The target was a CdiI immunity protein domain-containing protein from Streptosporangiales.

Target sequence: MYGYKRGNFGITSLANTYFISSWFSHYETGLDLVRERARVQNAGTSQIDLFDAELLDASPLTAEQLGALWWSACDGWYLPSAEGHDGRGWMRAIAEIMRPPVEEAGLDVVVPEGVIDRRPDVAERVTSAVRRFSITRNFHVDPVSEEYLRRALLDLVECGLPELAFRFLLVCAVSHFMPVDQAFIDEMGETAGLFGYEPIFVNRLTFLLPADDTGPANRA

Starting minibinder sequence: MTKEELEELLKEAKEYFKELEEIIHSPEFIELSQDPDNYEEVQEIVFERQFLRYLLHENGFDIDED

Computed backbone of the complex, before any changes:
Amino acid sequence: MYGYKRGNFGITSLANTYFISSWFSHYETGLDLVRERARVQNAGTSQIDLFDAELLDASPLTAEQLGALWWSACDGWYLPSAEGHDGRGWMRAIAEIMRPPVEEAGLDVVVPEGVIDRRPDVAERVTSAVRRFSITRNFHVDPVSEEYLRRALLDLVECGLPELAFRFLLVCAVSHFMPVDQAFIDEMGETAGLFGYEPIFVNRLTFLLPADDTGPANRA
Amino acid sequence: MTKEELEELLKEAKEYFKELEEIIHSPEFIELSQDPDNYEEVQEIVFERQFLRYLLHENGFDIDED
């Protein structure tokens, strides 16, 4: 299913790659962007978006938690409520748009049972990482509650979606300039391995490392 | 390097950041991203955009035009 061991994919990629500062120069609405993605991308890619959106919609997360995850994942560039969608309605809209091209390609439109992952060691590893999540940069307009984000990520782990929680953790860390050190990045690479991902999957975190200047050495 | 020279380099970095955002929305990038053999190259483009955003922010340069 997830042949993108090195890449960014699914709903976190939709948010963090395509809903950024330049999206509104290409599209009038957020749904127009999603429709264009569905039109041009591989049906297999659309299947991942569909499954992610359906899993989030079906999850115990509140509409507000889903909205906060999206707002953080898109780096504060698109808030669905500005166009009349709460977080759950937004997930449903994405799923509705992604389903036809998946079905037309003859691919499964039903989330497979094996997606739910309740392995205790995986849950523990992702939970440990989420507990260290912190916001250094917050959005000037409609800042996100760090506690809401952390709780939403933990709720994803607890409802059997640690892989989704992990993907959201990575994009939220980037959006909020979470301070990290190399040990954290190495740990995230090992955690990515539990999902079958290669270490390059977490390389986006490397630019969150402290600036390598004379500052730390001069302070010691 | 002078303060003026640094500011010019950061202005050039901001322009390059905007170019990468345009590339990401282009049909050529979409086609590139469909092939698993290209995933490292696709990741490099996305990571470079994210690195420039971080670099500009760390130097107090506004990349989020109002």

All structures and binding effects described here were predicted by computation, and none was measured experimentally.

## Trial 1: Glu21Arg

Glu21Arg, in the binder's first helix, made predicted binding weaker than in the starting design. Glutamate had rested against target Ile20 and Ser22 and hydrogen-bonded to Ser21. The arginine variant could not be placed reliably, so the loss of a useful hydrogen-bond acceptor was only a possible explanation.

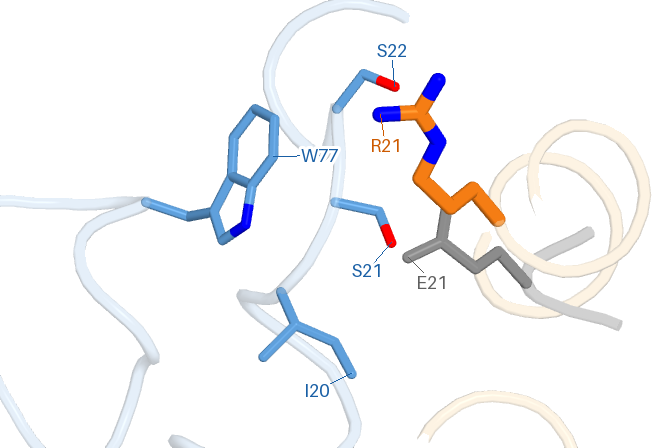
Binder Glu21Arg beside target Ile20, Ser21 and Ser22, with the old side chain in gray, the new one in orange and target residues in blue. These views use one predicted model apiece and draw its polar contacts as dashes; some don't hold up in repeat predictions, and the text doesn't count them.

## Trial 2: Glu22Ile and Phe47Val

Glu22Ile in helix 1 and Phe47Val in helix 3 together came out behind in the prediction. Binder Glu22 had hydrogen-bonded to target His26, and binder Phe47 had lain against target Arg204. Isoleucine cannot form that bond and valine has less reach, but without a dependable model of the complex neither could be singled out.

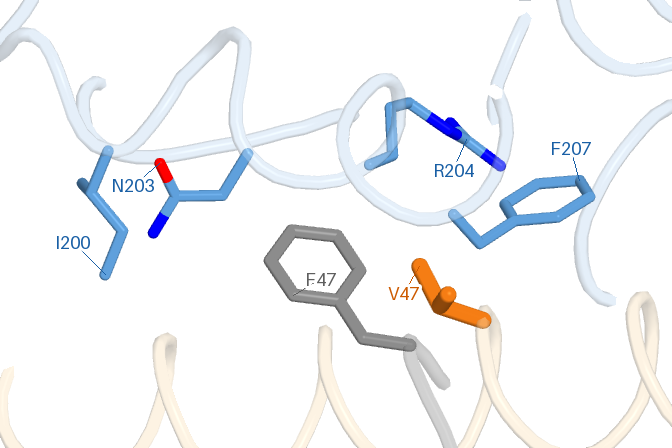
Binder Phe47Val with target Ile200, Asn203, Arg204 and Phe207.

## Trial 3: Gln34Phe

Gln34Phe, in helix 2, was predicted to impair binding. Glutamine had touched target Gln41 and hydrogen-bonded with Asn42. The variant's placement was uncertain, though a bulky nonpolar ring plausibly suited this polar loop poorly. The starting design remained the best so far.

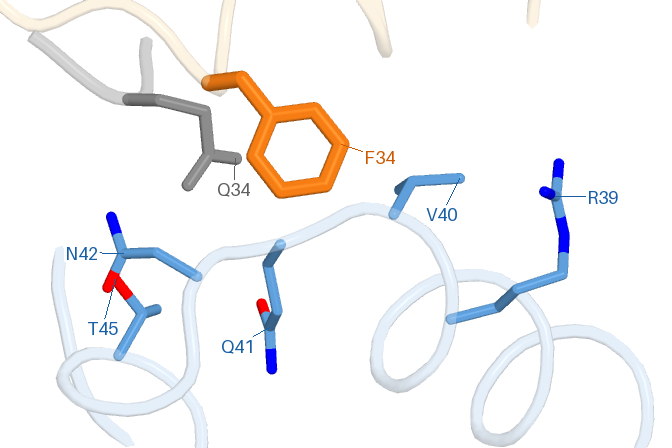
Binder Gln34Phe near target Val40, Gln41, Asn42 and Thr45.

## Trial 4: Gln50Asp and Glu58Ile

With Gln50Asp and Glu58Ile, both in helix 3, predicted binding was much stronger. Binder Gln50 had hydrogen-bonded to target Asn16 and touched Val174 and Phe207. Aspartate kept the Phe207 contact and exchanged the others for a salt bridge to target Arg204. Binder position 58 had no persistent target contact before or after.

The new charge pair was the likelier cause, although the substitutions were not tested separately. Both were carried forward.

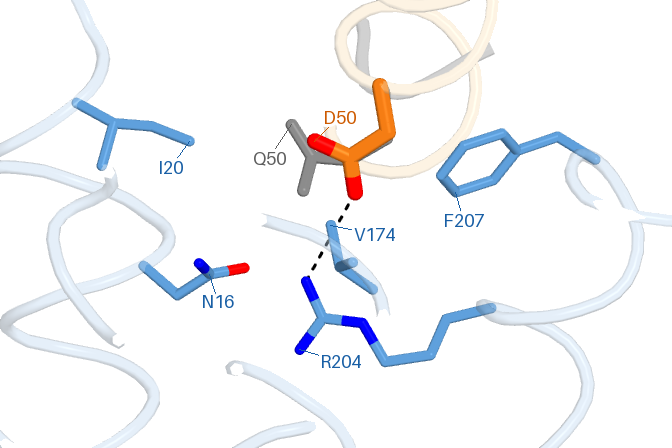
Binder Gln50Asp among target Asn16, Val174, Arg204 and Phe207.

## Trial 5: Glu40Gln and Phe51Tyr

The helix 3 pair Glu40Gln and Phe51Tyr came out about level with the best design so far in the prediction and was not kept. Neutralizing binder position 40 removed its salt bridge to target Arg6, while tyrosine preserved the contact with target Phe207 and also reached Arg219. A loss and a gain may have cancelled, or both may have mattered little.

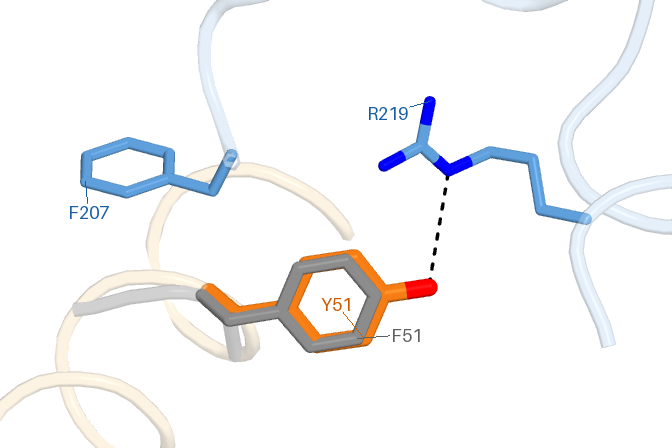
Binder Phe51Tyr with target Phe207 and Arg219.

## Trial 6: His57Trp

The modelled interface improved with His57Trp in helix 3, and the substitution was retained. Histidine had sat against target Arg137 and Phe177; tryptophan held both and extended to Thr136. Its larger ring probably covered this patch more fully, since aromatic faces can lie against both arginine and other rings. Contacts also shifted around binder Glu21 and His25.

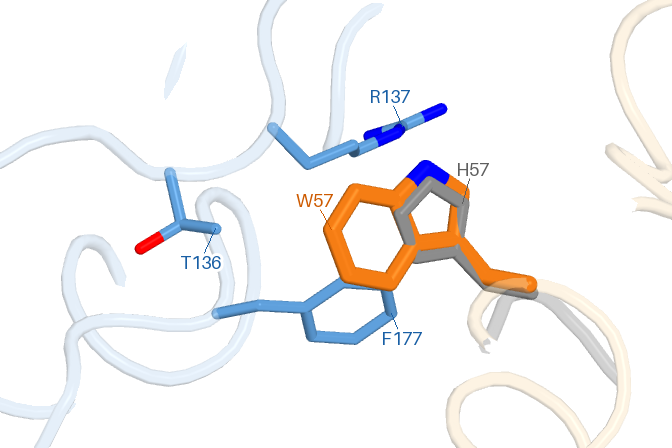
Binder His57Trp beside target Thr136, Arg137 and Phe177.

## Trial 7: His25Met and Gln34Asp

His25Met in helix 1 and Gln34Asp in helix 2 were together predicted to be helpful, and both joined the best design so far. Methionine kept histidine's contacts with target Ile20, Trp23 and His26 and added Tyr27, as might be expected of a flexible nonpolar chain among rings. Aspartate gave up a hydrogen bond to the backbone of target Val40 but bonded more extensively with Asn42 and reached Thr45. Either change, or both, could have supplied the gain.

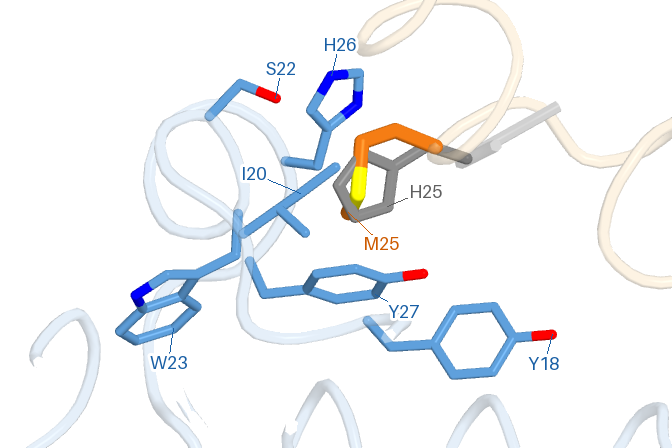
Binder His25Met among target Ile20, Trp23, His26 and Tyr27.

## Trial 8: Glu21Lys and Asp50Glu

Combining Glu21Lys with Asp50Glu made predicted binding far weaker, and the pair was dropped. Binder Glu21 had hydrogen-bonded to the side chains and backbone of target Ser21 and Ser22, while binder Asp50 had paired with target Arg204. Lysine cannot accept those hydrogen bonds, and glutamate's extra length might have disturbed the salt bridge. No trustworthy arrangement of the complex emerged to check either idea.

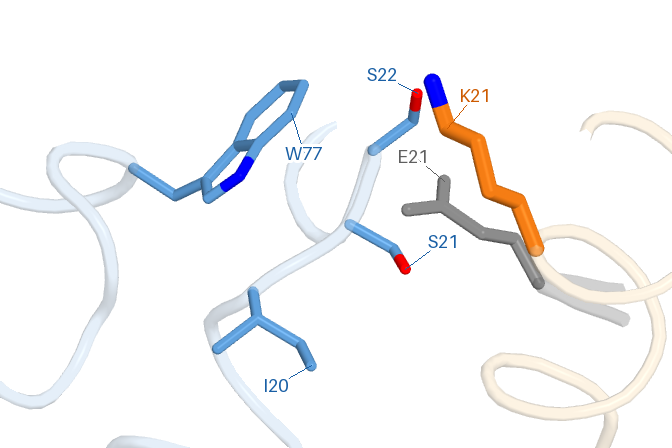
Binder Glu21Lys near target Ile20, Ser21, Ser22 and Trp77.

## Trial 9: Pro36Tyr and Glu40Asp

Pro36Tyr, in the loop before helix 3, and Glu40Asp left predicted binding essentially unchanged. Proline had only grazed target Gly3, whereas tyrosine leaned on target Tyr4. The shorter acid at binder position 40 still formed the salt bridge to target Arg6. The added aromatic contact brought no evident benefit, and neither substitution was kept.

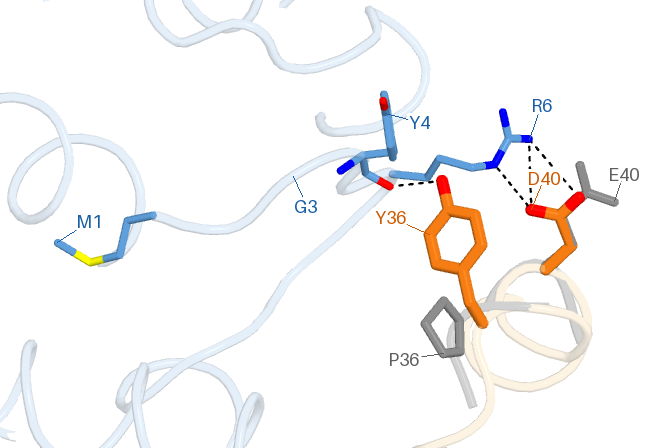
Binder Pro36Tyr and Glu40Asp with target Gly3, Tyr4 and Arg6.

## Trial 10: Arg49Val and Arg53Val

With Arg49Val and Arg53Val in helix 3, the modelled interface deteriorated sharply. Binder Arg49 had touched target Ile20. Binder Arg53 had formed a salt bridge to target Asp75, hydrogen-bonded to the Val174 backbone and lain against Phe177, despite the like charge of target Arg137 nearby.

Val49 lost steady contact with the target, and Val53 merely brushed Phe177. Lost reach and charge probably contributed, as might valine's low helix propensity. Both arginines stayed.

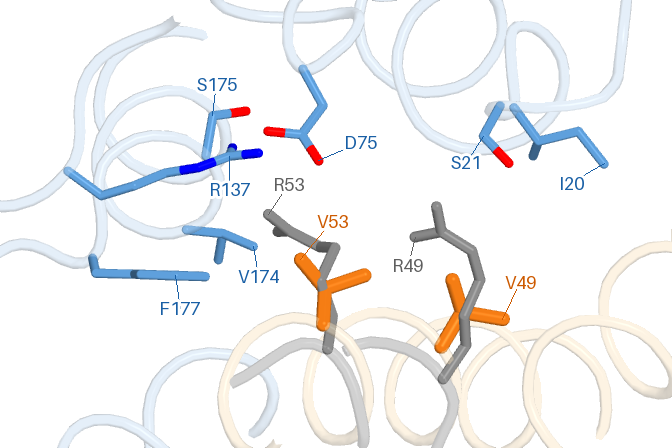
Binder Arg49Val and Arg53Val with target Ile20, Asp75, Arg137, Val174 and Phe177.

## Trial 11: Tyr39Met

Tyr39Met, in helix 3, was predicted to be harmless but offered no advantage and was not adopted. Tyrosine had contacted target Tyr4, and methionine reached Arg6 and Gly7 as well. Touching more of the target's N-terminal region was apparently not enough to strengthen predicted binding.

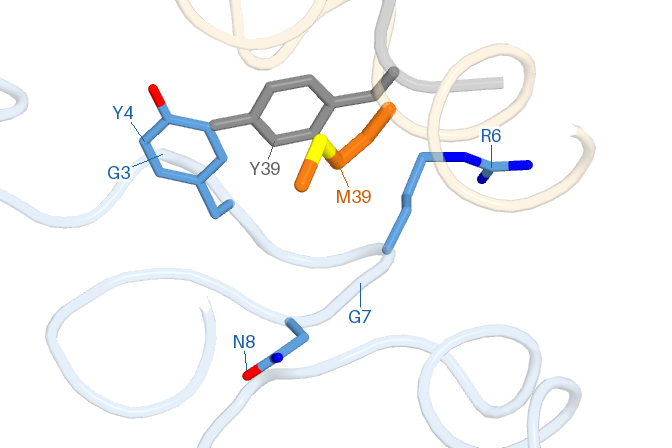
Binder Tyr39Met beside target Tyr4, Arg6 and Gly7.

## Trial 12: Pro36Arg and Asp64Trp

The loop substitutions Pro36Arg and Asp64Trp came out neither ahead nor behind in the prediction and were set aside. Arginine found no lasting partner. Binder Asp64 had touched target His140 and bonded to its backbone; tryptophan spread over a patch including target Trp71, Trp77, Phe139 and His140 and bonded to the backbone of Asp75 and Gly76. The contacts did not explain why so much added coverage yielded no gain.

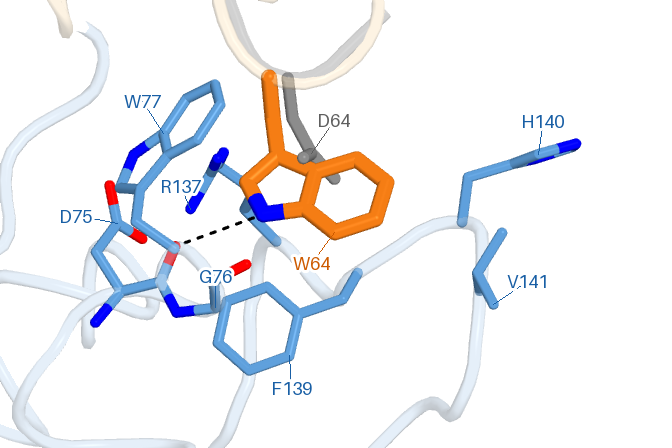
Binder Asp64Trp among target Asp75, Gly76, Trp77, Phe139 and His140.

## Trial 13: Glu40Asp

On its own, Glu40Asp made no appreciable difference to predicted binding. As in trial 9, aspartate lost glutamate's packing against target Arg6 but kept the salt bridge, suggesting that chain length was not critical here. Glutamate remained in the best design so far.

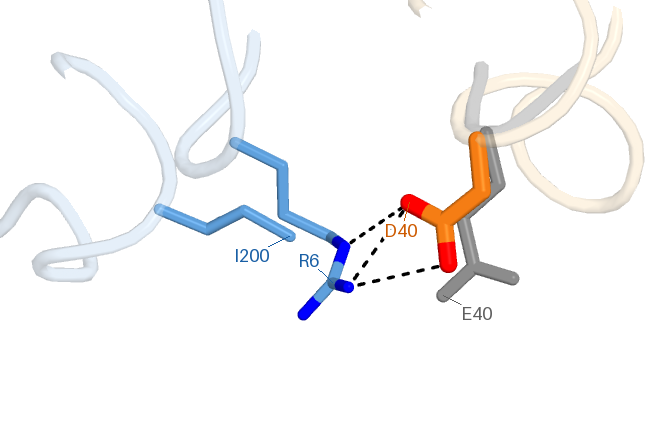
Binder Glu40Asp with target Arg6 and Ile200.

## Trial 14: Ile24Met and Ile30Val

Predicted binding held steady with Ile24Met in helix 1 and Ile30Val in helix 2. Methionine kept the contact with target Ile20 and added Thr17, while valine stayed against target Val40 and added Arg37. These sites seemed to tolerate modest nonpolar exchanges, but the pair was not carried forward.

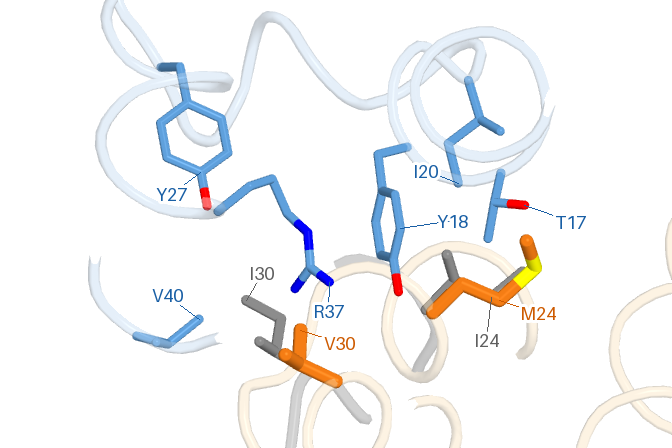
Binder Ile24Met and Ile30Val near target Thr17, Ile20, Arg37 and Val40.

## Trial 15: Glu21Ala and Phe29Met

Glu21Ala, together with Phe29Met in helix 2, was predicted to be harmful, and both were discarded. Alanine lost the hydrogen bonds to target Ser21 and Ser22 and scarcely reached either. Methionine failed to maintain phenylalanine's contact with target Tyr18.

Every variant lacking binder Glu21 had fallen behind in the prediction, consistent with a need for its hydrogen bonds, though the missing ring could also have mattered here.

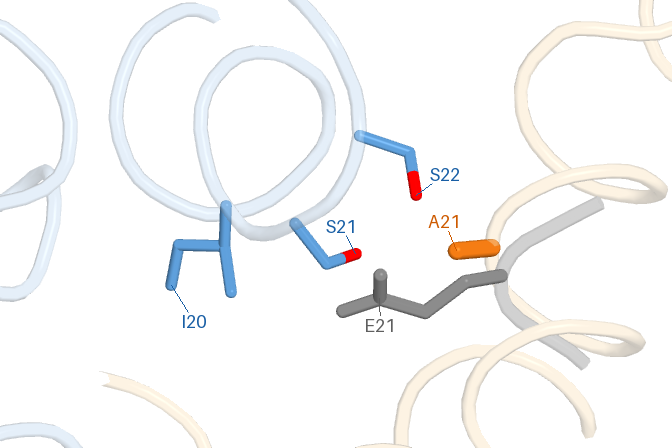
Binder Glu21Ala beside target Ile20, Ser21 and Ser22.

## Trial 16: Phe47Glu

Phe47Glu was predicted to be roughly neutral and was not kept. Phenylalanine had contacted target Arg204, Thr206 and Phe207; glutamate touched only Arg204, without a salt bridge. The ring therefore appeared dispensable in this design, although general attraction to the arginine might have offset the lost packing.

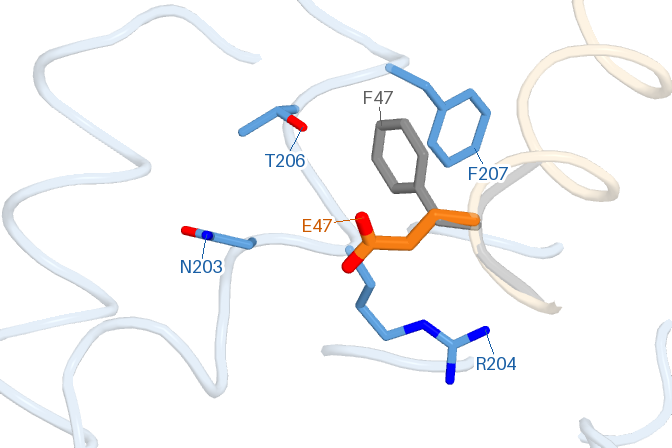
Binder Phe47Glu with target Arg204, Thr206 and Phe207.

## The overall best design

The design from trial 7 was the overall best, with predicted binding far stronger than at the start. It carried His25Met, Gln34Asp, Gln50Asp, His57Trp and Glu58Ile.

Final sequence: MTKEELEELLKEAKEYFKELEEIIMSPEFIELSDDPDNYEEVQEIVFERDFLRYLLWINGFDIDED

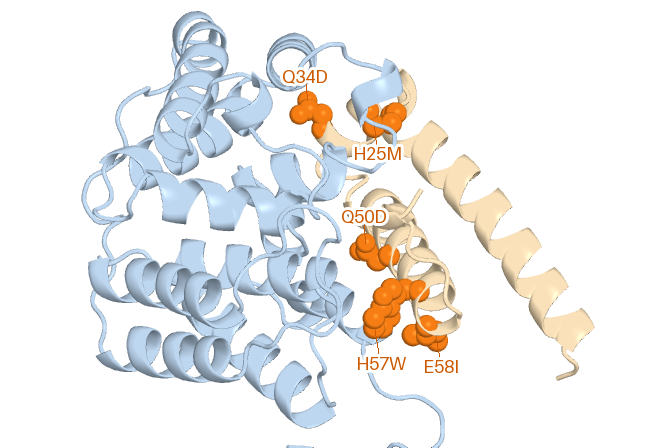
The whole final complex, with the target in pale blue, the binder in pale orange and side chains that differ from the start as orange spheres.

On binder helix 3, the predictions favored aspartate at 50 facing target Arg204, arginines at 49 and 53 reaching target Ile20 and Asp75, and a large aromatic at 57 against target Thr136, Arg137 and Phe177. Binder Phe51 and Tyr54 supplied further aromatic contact around target Phe207. On the other helices, the favored residues were glutamate at 21 for target Ser21 and Ser22, methionine at 25 for the patch around target Trp23 and Tyr27, and aspartate at 34 for target Asn42 and Thr45. Of the retained substitutions, only His57Trp was tested alone.

The predictions argued against a basic residue or alanine at binder position 21, phenylalanine at 34, valines at 49 and 53 together, and the Glu22Ile and Phe47Val pair. The changes tried at 24, 30, 36, 39, 40, 51 and 64 were tolerated without gain. Overall, the predictions favored well-placed charges and hydrogen bonds backed by packing at particular patches, while extra contact elsewhere often added nothing.